# A minibinder against a Vibrio response regulator

The starting design was a 66-residue minibinder built from strands and loops, and its target was a response regulator from Vibrio.

Target sequence: MSPSFKCLIVDAFPIVRSRLRDTLETLPSVEQVTEAGKIEQALDILKRQSVDLLTLDIKIGNSNGFELLRRARAHGFAGKVLFISSEDYSTYSQLAKESSANGYISKSEEESLIKDAIQSILKGYSLFKLDSHIAHSKQMPLSEREQVVFDYLVQGYSNKQISELLSLSAKTISTYKSRILDKHNASSIIELMNYQSHKPSVPSQYTQIAL

Starting binder: MKYHVTAPLKLKDGSLLVMEPDIDVREIRPHRRENGSLGMLLIDDDGEEYPIPSRAVAYEIVEIPD

Modelled complex:
């Protein structure tokens, strides 16, 4: 039996709620969609029926979406939470994460991306903006071997798999990973992918291994 | 063995929205998407399947020993 989800949309603007309802109703896993334009209306709904996904704006008229979430959880709400808002990512994505929401996305994003975000959250993912401060340095480019290791890493190969492919120890692969990160002042390989527009020179580990 | 998986979705301004599973990933398997492309399924301890969305153009996988 496929899971079916009951959703509550909280947004002050009827045209936004209508558009989000249309999006949610295209999802086969969504059983019911309810709307609220004010936080007291939303709290009343949460008290009277089960809700699996709460989507909410940061600013709900004169009220605060974080206040709504806090009050909903104090009264036992345990569903998933996606903030959909016009507010700035750099401030509010991290605040949403700290409030134990499952994601934050801007209303300015394409409708197809908002739909994908909702689907991902319903499938058990969390979604937040990457805070990145990569310092780009042309003085320390990746070596040829570092580029090969990077290409494998971003295609989902483990250190062990890469070590076997390149006939190097897993410790050596870990050292290359550290050098790659250090050269770009990055905290993760994902952070570097935003900088590099080049396609990897190696296939995904699940399509072809050509080395 | 457990895996931590992160996958980016590209935002309109070119920055990244990072997708992370809420569950412990025990297994990773190939997955044929509706458009014919190959993707990846993440599998938890209970055998539940969590496909990585096709919009994600890459991913990082970190092995976590038990």
């Amino acid at each position: 039996m496929s899971p079916s989800f009951k959703c509550l949309i909280v947004d002050a603007f009827p045209i936004v709620r209508s558009r989000l309802r249309d999006t949610l109703e295209t999802l086969p896993s969504v059983e019911q969609v309810t709307e609220a334009g004010k936080i007291e209306q939303a709290l009343d709904i949460l008290k009277r029926q089960s809700v699996d996904l709460l989507t909410l704006d940061i600013k709900i008229g004169n009220s605060n979406g974080f206040e709504l979430l806090r009050r909903a959880r104090a009264h036992g709400f345990a569903g998933k939470v996606l903030f959909i808002s016009s507010e700035d990512y750099s401030t509010y994505s991290q605040l949403a994460k700290e409030s134990s929401a499952n994601g934050y996305i801007s209303k300015s994003e394409e409708e197809s991306l908002i739909k994908d975000a909702i689907q991902s959250i319903l499938k058990g993912y969390s979604l937040f903006k990457l805070d990145s401060h990569i310092a780009h340095s042309k003085q320390m480019p990746l070596s040829e071997r570092e580029q090969v290791v990077f290409d494998y890493l971003v295609q989902g190969y483990s250190n062990k798999q890469i070590s076997e492919l390149l006939s190097l120890s897993a410790k050596t692969i870990s050292t290359y990973k550290s050098r790659i990160l250090d050269k770009h002042n990055a905290s993760s390989i994902i952070e570097l992918m935003n900088y590099q527009s080049h396609k990897p020179s190696v296939p995904s580990q699940y399509t072809q291994i050509a080395l | 063995m457990k895996y931590h998986v992160t996958a980016p979705l590209k935002l309109k301004d070119g920055s990244l929205l990072v997708m992370e599973p809420d569950i412990d990933v025990r297994e990773i398997r190939p997955h044929r998407r509706e458009n014919g492309s190959l993707g990846m399924l993440l599998i938890d301890d209970d055998g539940e399947e969590y496909p990585i969305p096709s919009r994600a153009v890459a991913y990082e996988i970190v092995e976590i020993p038990d």

The structures and binding effects described here may be plausible, but all were computed and none was measured.

The binder's second strand lay along a strand of the target, with backbone hydrogen bonds from binder L16, V18, E20 and D22 to target L130, F128, S126 and G124. Binder L9, L11, L17 and M19 added nonpolar packing. Salt bridges joined binder K12 to target E110, binder R55 to target D116, and binder E60 to target K177.

Each mutant was made from the template, meaning the best design up to that point, and compared with it.

## Around the loop facing target D116

Owing to the paired swaps S15G and P53L, the complex was predicted to strengthen. Binder P53 had only grazed target S120, whereas leucine rested against D116 on a target helix. Binder position 15 stayed at the fringe of target K129 and N194. Elsewhere, binder D13 gained a salt bridge to target K129, and binder L16 and A58 gained packing against target M193 and V154, respectively. Leucine's reach or glycine's flexibility may have helped, but their effects could not be separated. This mutant became the template.

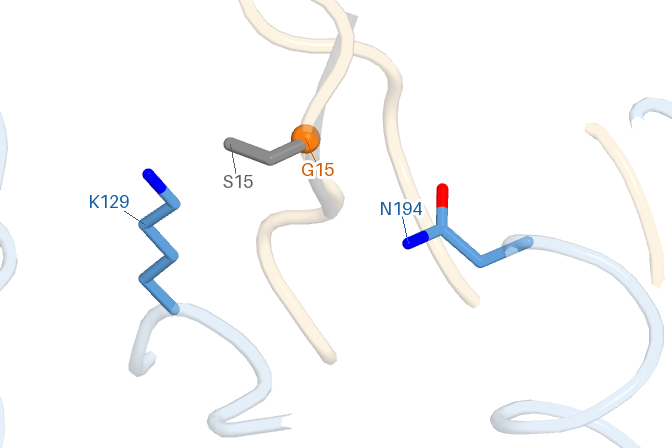
The S15G swap beside target K129 and N194, with the old side chain gray, the new one orange and target residues blue. Only one of the repeated predictions is pictured each time, with dashes for its possible hydrogen bonds; the text follows the consensus of the predictions, so the two can differ.

For M40K with L53P, the computed effect on binding was unfavorable. The restored proline gave up the packing on target D116, and lysine lost the faint contact that binder M40 had with target Q155 and G156. Binder Y59 also lost its backbone hydrogen bond to target V154. The result fitted a useful role for L53, though the lysine may have shared the blame.

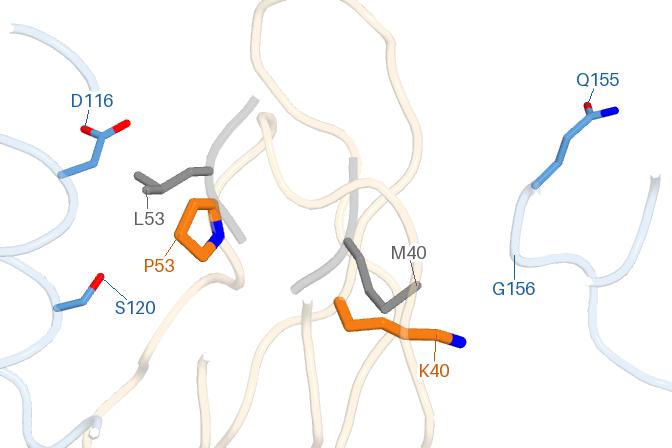
M40K and L53P, shown with target D116, S120, Q155 and G156.

Against the target, the P51F form was predicted to perform far worse than the template. Binder P51, in the fourth strand, had only brushed target Y125, and the mutant could not be placed reliably, so contacts did not explain the loss. Since proline restricts the backbone, its value may have lain in shaping the binder.

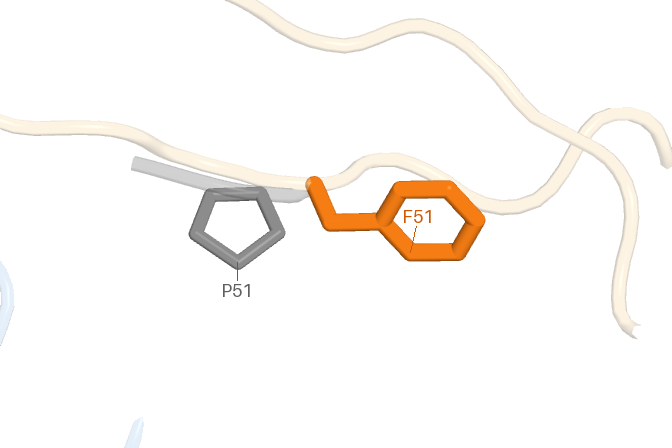
P51F laid onto the template's pose, with no target residue near enough to draw.

## The fifth strand and its surroundings

If E60I were made, the prediction ran, binding would probably be compromised. Binder E60 had formed a salt bridge with target K177, and had both hydrogen-bonded to the backbone of target I189 and I190 and packed against them. An isoleucine side chain offered neither charge nor hydrogen bonding, and it merely skimmed target T207. The binder shifted, and its P8 and L16 lost their packing on target M193.

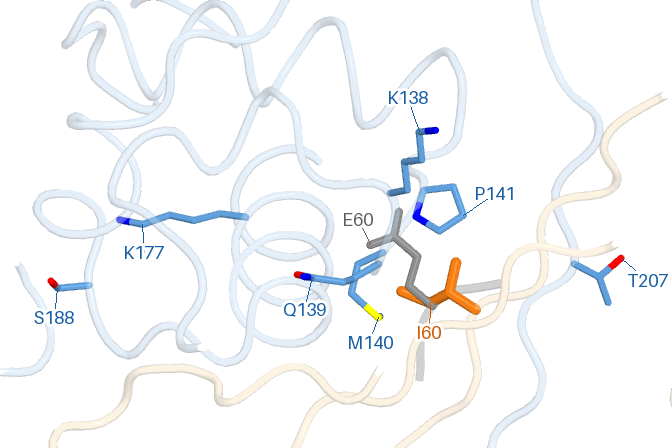
E60I among target residues including K177, S188 and T207.

With the swaps H31R and A58S, the complex was expected to form less readily. Binder position 31 had no lasting contact in either form. Binder A58 had nestled against target V154 and M193, while serine held neither and the binder moved. A hydroxyl may have suited that nonpolar patch poorly, but A58S was never tested alone.

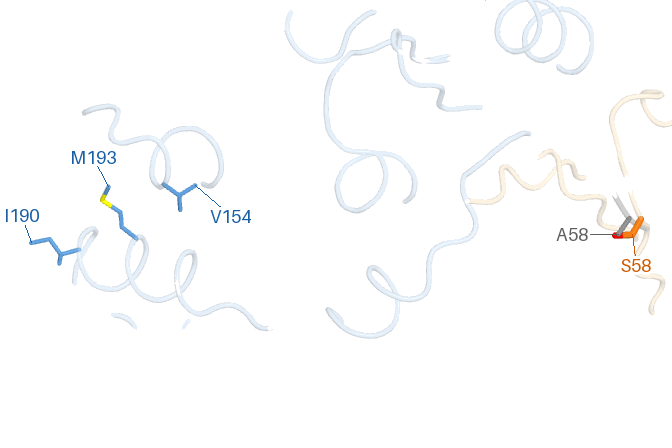
A58S, shown with target V154, I190 and M193.

Owing to L16R and H31F together, the modelled complex weakened greatly, and no trustworthy arrangement emerged. Binder L16 had paired its backbone with target L130 and packed against target L130, M193 and N194, whereas binder H31 had no steady partner. A charge forced into a largely nonpolar site was a likely cause, although harm from H31F could not be excluded.

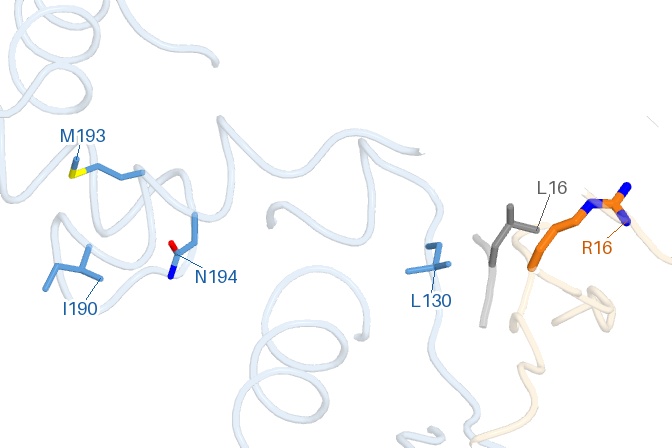
L16R, shown with target L130, I190, M193 and N194.

## The flanks of the paired strands

The predicted effect of L53F on binding was unfavorable. The aromatic ring leaned on target S120, where leucine had leaned on target D116, and binder E60 lost its hydrogen bond to the backbone of target I189. Nonpolar character alone was apparently not enough at this position, and leucine's smaller, branched shape may have fitted the helix better.

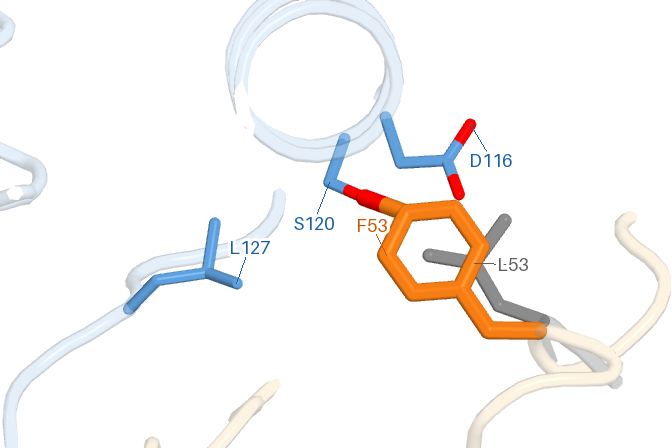
L53F, shown with target D116, S120 and L127.

The form carrying L38E and E63Q performed worse than the template in the prediction. Binder L38 had lightly touched target T207 and Q208, and binder E63 had lightly touched target S158. Neither replacement kept a steady contact. The binder shifted and lost the backbone bond between its Y59 and target V154. Such faint original contacts did not reveal which swap was responsible.

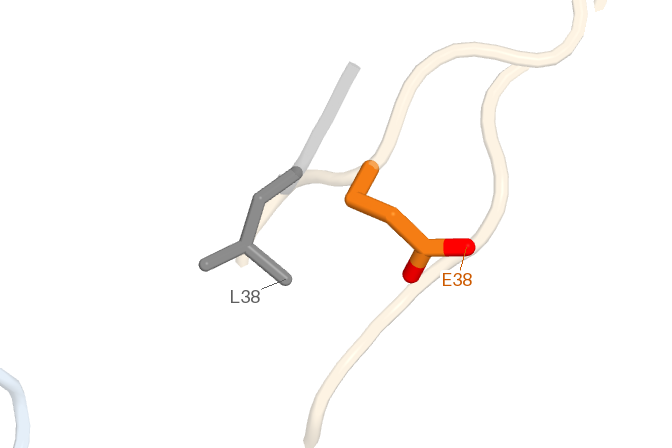
L38E, with the old binder laid onto the new pose and no target residue close enough to draw.

If E60F were made, binding would be expected to suffer. Phenylalanine found no stable partner to replace the glutamate's bonds to target K177, I189 and I190, and binder P8 and L16 again left target M193 as the pose changed. A branched and an aromatic side chain had now both fallen short, suggesting that this pose relied on the carboxylate despite its nonpolar neighbors.

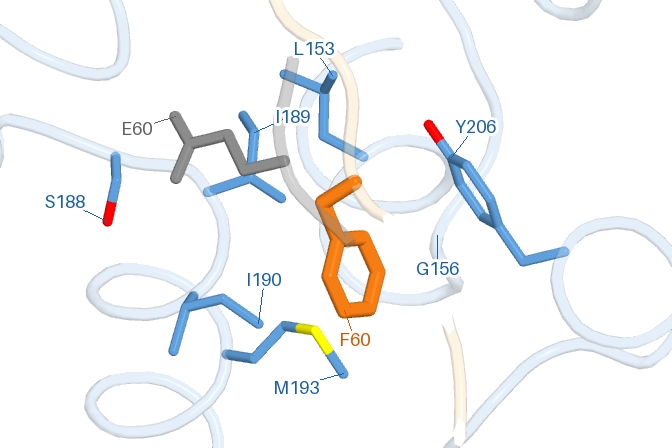
E60F among target residues including S188, I189, I190 and M193.

Once the binder underwent K12R, its complex was predicted to form less readily. Arginine kept the hydrogen bonds to target S108 and E109 but lost lysine's salt bridge to target E110, along with the packing on S108 and E110. Some packing on target M193 and V154 disappeared too. Because both residues were positively charged, the difference probably lay in how well their shapes fitted this target loop.

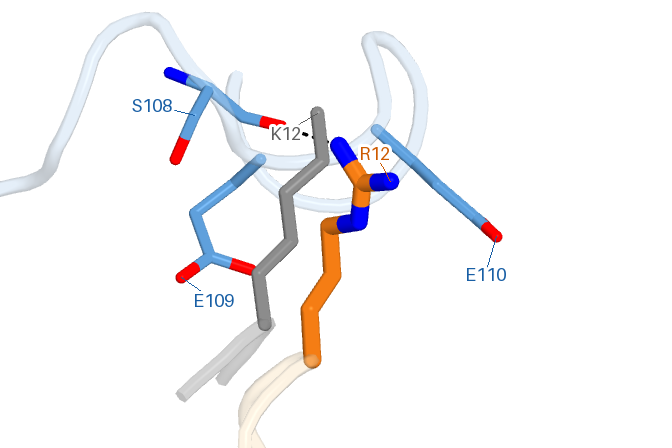
K12R beside target S108, E109 and E110.

## In and around the target's K123 to S126 stretch

Owing to P21K, the predicted complex strengthened greatly. Binder P21 had rested on target Y125, and lysine lay against both G124 and Y125. The binder resettled, bringing its T6, L17 and M19 onto target I190, I105 and S120, respectively. In exchange, binder D22 lost its backbone bond to target G124, and binder P8 left target M193. Lysine formed no salt bridge, so the benefit may have come from its long aliphatic stem and from freeing the strand of a proline. This mutant became the template.

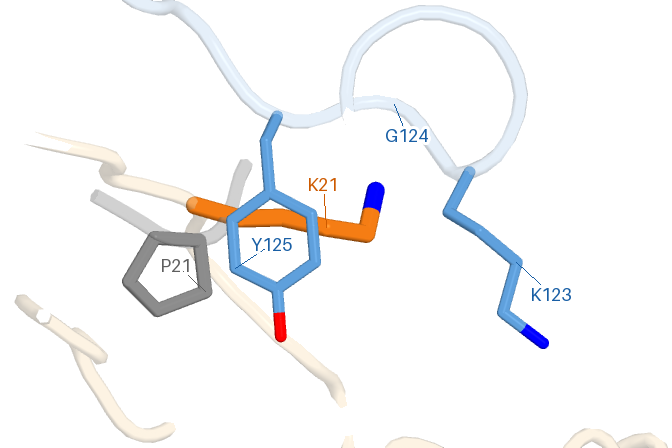
P21K beside target K123, G124 and Y125.

For E20N, the modelled effect on binding was unfavorable. Binder position 20 kept its backbone hydrogen bond to target S126, and the contacts offered no explanation. The lost charge or asparagine's weak preference for strands might have mattered.

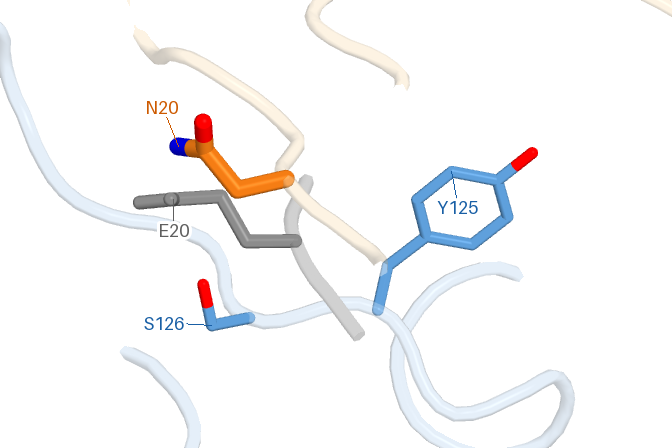
E20N beside target Y125 and S126.

Against the target, the E49P form was computed to perform far worse than the template. The backbone of binder E49 had hydrogen-bonded to target K123, but proline made no lasting contact. Binder E48 lost its salt bridge to that same lysine, and binder Y50 lost its packing there. New contacts in the shifted pose, including binder M40 against target G156 and Y157, did not compensate. Proline probably distorted the fourth strand and so displaced its neighbors as well.

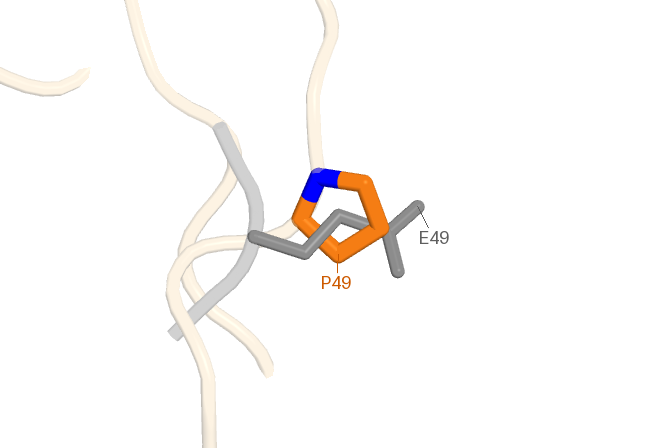
E49P, with the old binder laid onto the new pose and no target residue within drawing range.

## The binder's first three strands

If G39S and M40A were made together, predicted binding would be essentially untouched. Neither binder position held the target steadily before or after, and the only loss was the packing of binder E60 on target I189. This part of the third strand seemed tolerant of small side chains, but the swaps were not carried forward.

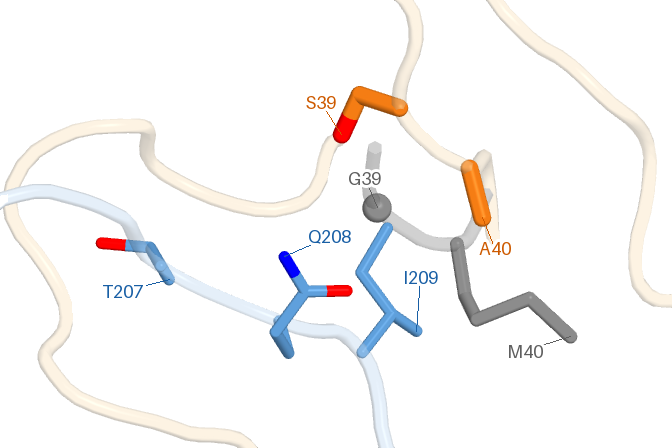
G39S and M40A, shown with target T207, Q208 and I209.

With K21A in the binder, the complex was expected to form less readily. Alanine still touched target Y125 but no longer reached G124. This mutant also lacked the original proline, so it suggested that the lysine side chain contributed something of its own, beyond any freeing of the backbone.

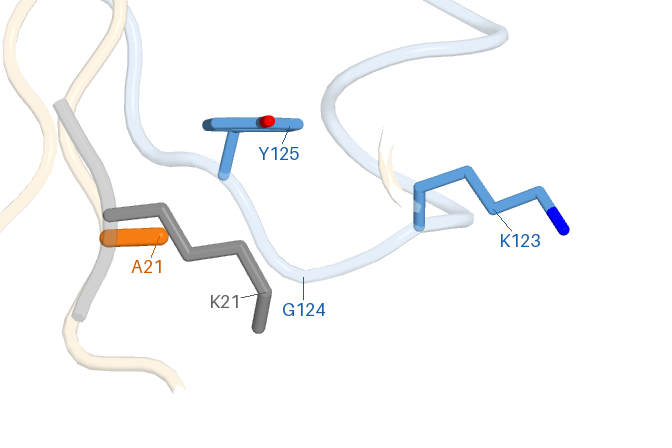
K21A beside target K123, G124 and Y125.

Owing to P8Y, the complex strengthened in the prediction. Binder P8 had sat against target I190, yet tyrosine had no steady target contact. The binder moved, and its T6, L16 and L17 lost packing on target I190, N194 and I105, respectively. These losses did not account for the gain, which might have arisen within the binder's own first strand. The swap was kept.

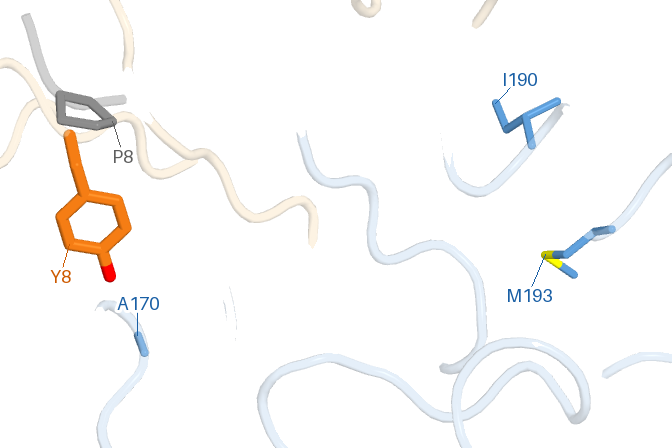
P8Y, shown with target A170, I190 and M193.

## The whole interface

The best design overall carried P8Y, S15G, P21K and P53L. It was predicted to bind far better than the starting design, and its interface was modelled with confidence.

Final binder: MKYHVTAYLKLKDGGLLVMEKDIDVREIRPHRRENGSLGMLLIDDDGEEYPILSRAVAYEIVEIPD

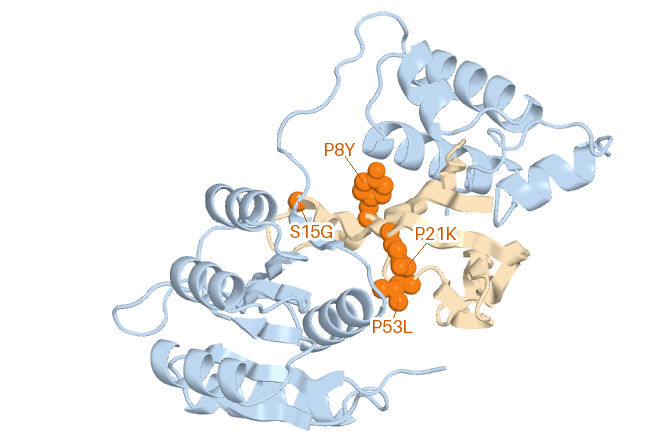
The whole final complex, with the target pale blue, the binder pale orange and the side chains that differ from the start as orange spheres.

The predictions favored a binder that extended the target's sheet, pairing binder L16, V18 and E20 with target L130, F128 and S126. Nonpolar side chains at binder positions 9, 11 and 16 to 19 covered target Y89, L113, Y125, L127, F128 and L130. Complementary charges surrounded this core, with binder K12 and R55 meeting target E110 and D116, and binder D13 and E48 meeting target K129 and K123.

Among the binder residues compared, the predictions preferred lysine at 12 and 21, glutamate at 20, leucine at 53 and, for unclear reasons, tyrosine at 8. They also preferred glutamate to nonpolar residues at 60, although that comparison came from an earlier pose. In the final one, the fifth strand met the target through binder Y59 and E63 instead.

The changes they most strongly disfavored were a proline at binder position 49, phenylalanine in place of P51, and arginine at 16 combined with phenylalanine at 31. Proline therefore had to be judged site by site: the predictions favored replacing it at 8 and 21, keeping it at 51, and keeping it out of the stretch that held target K123.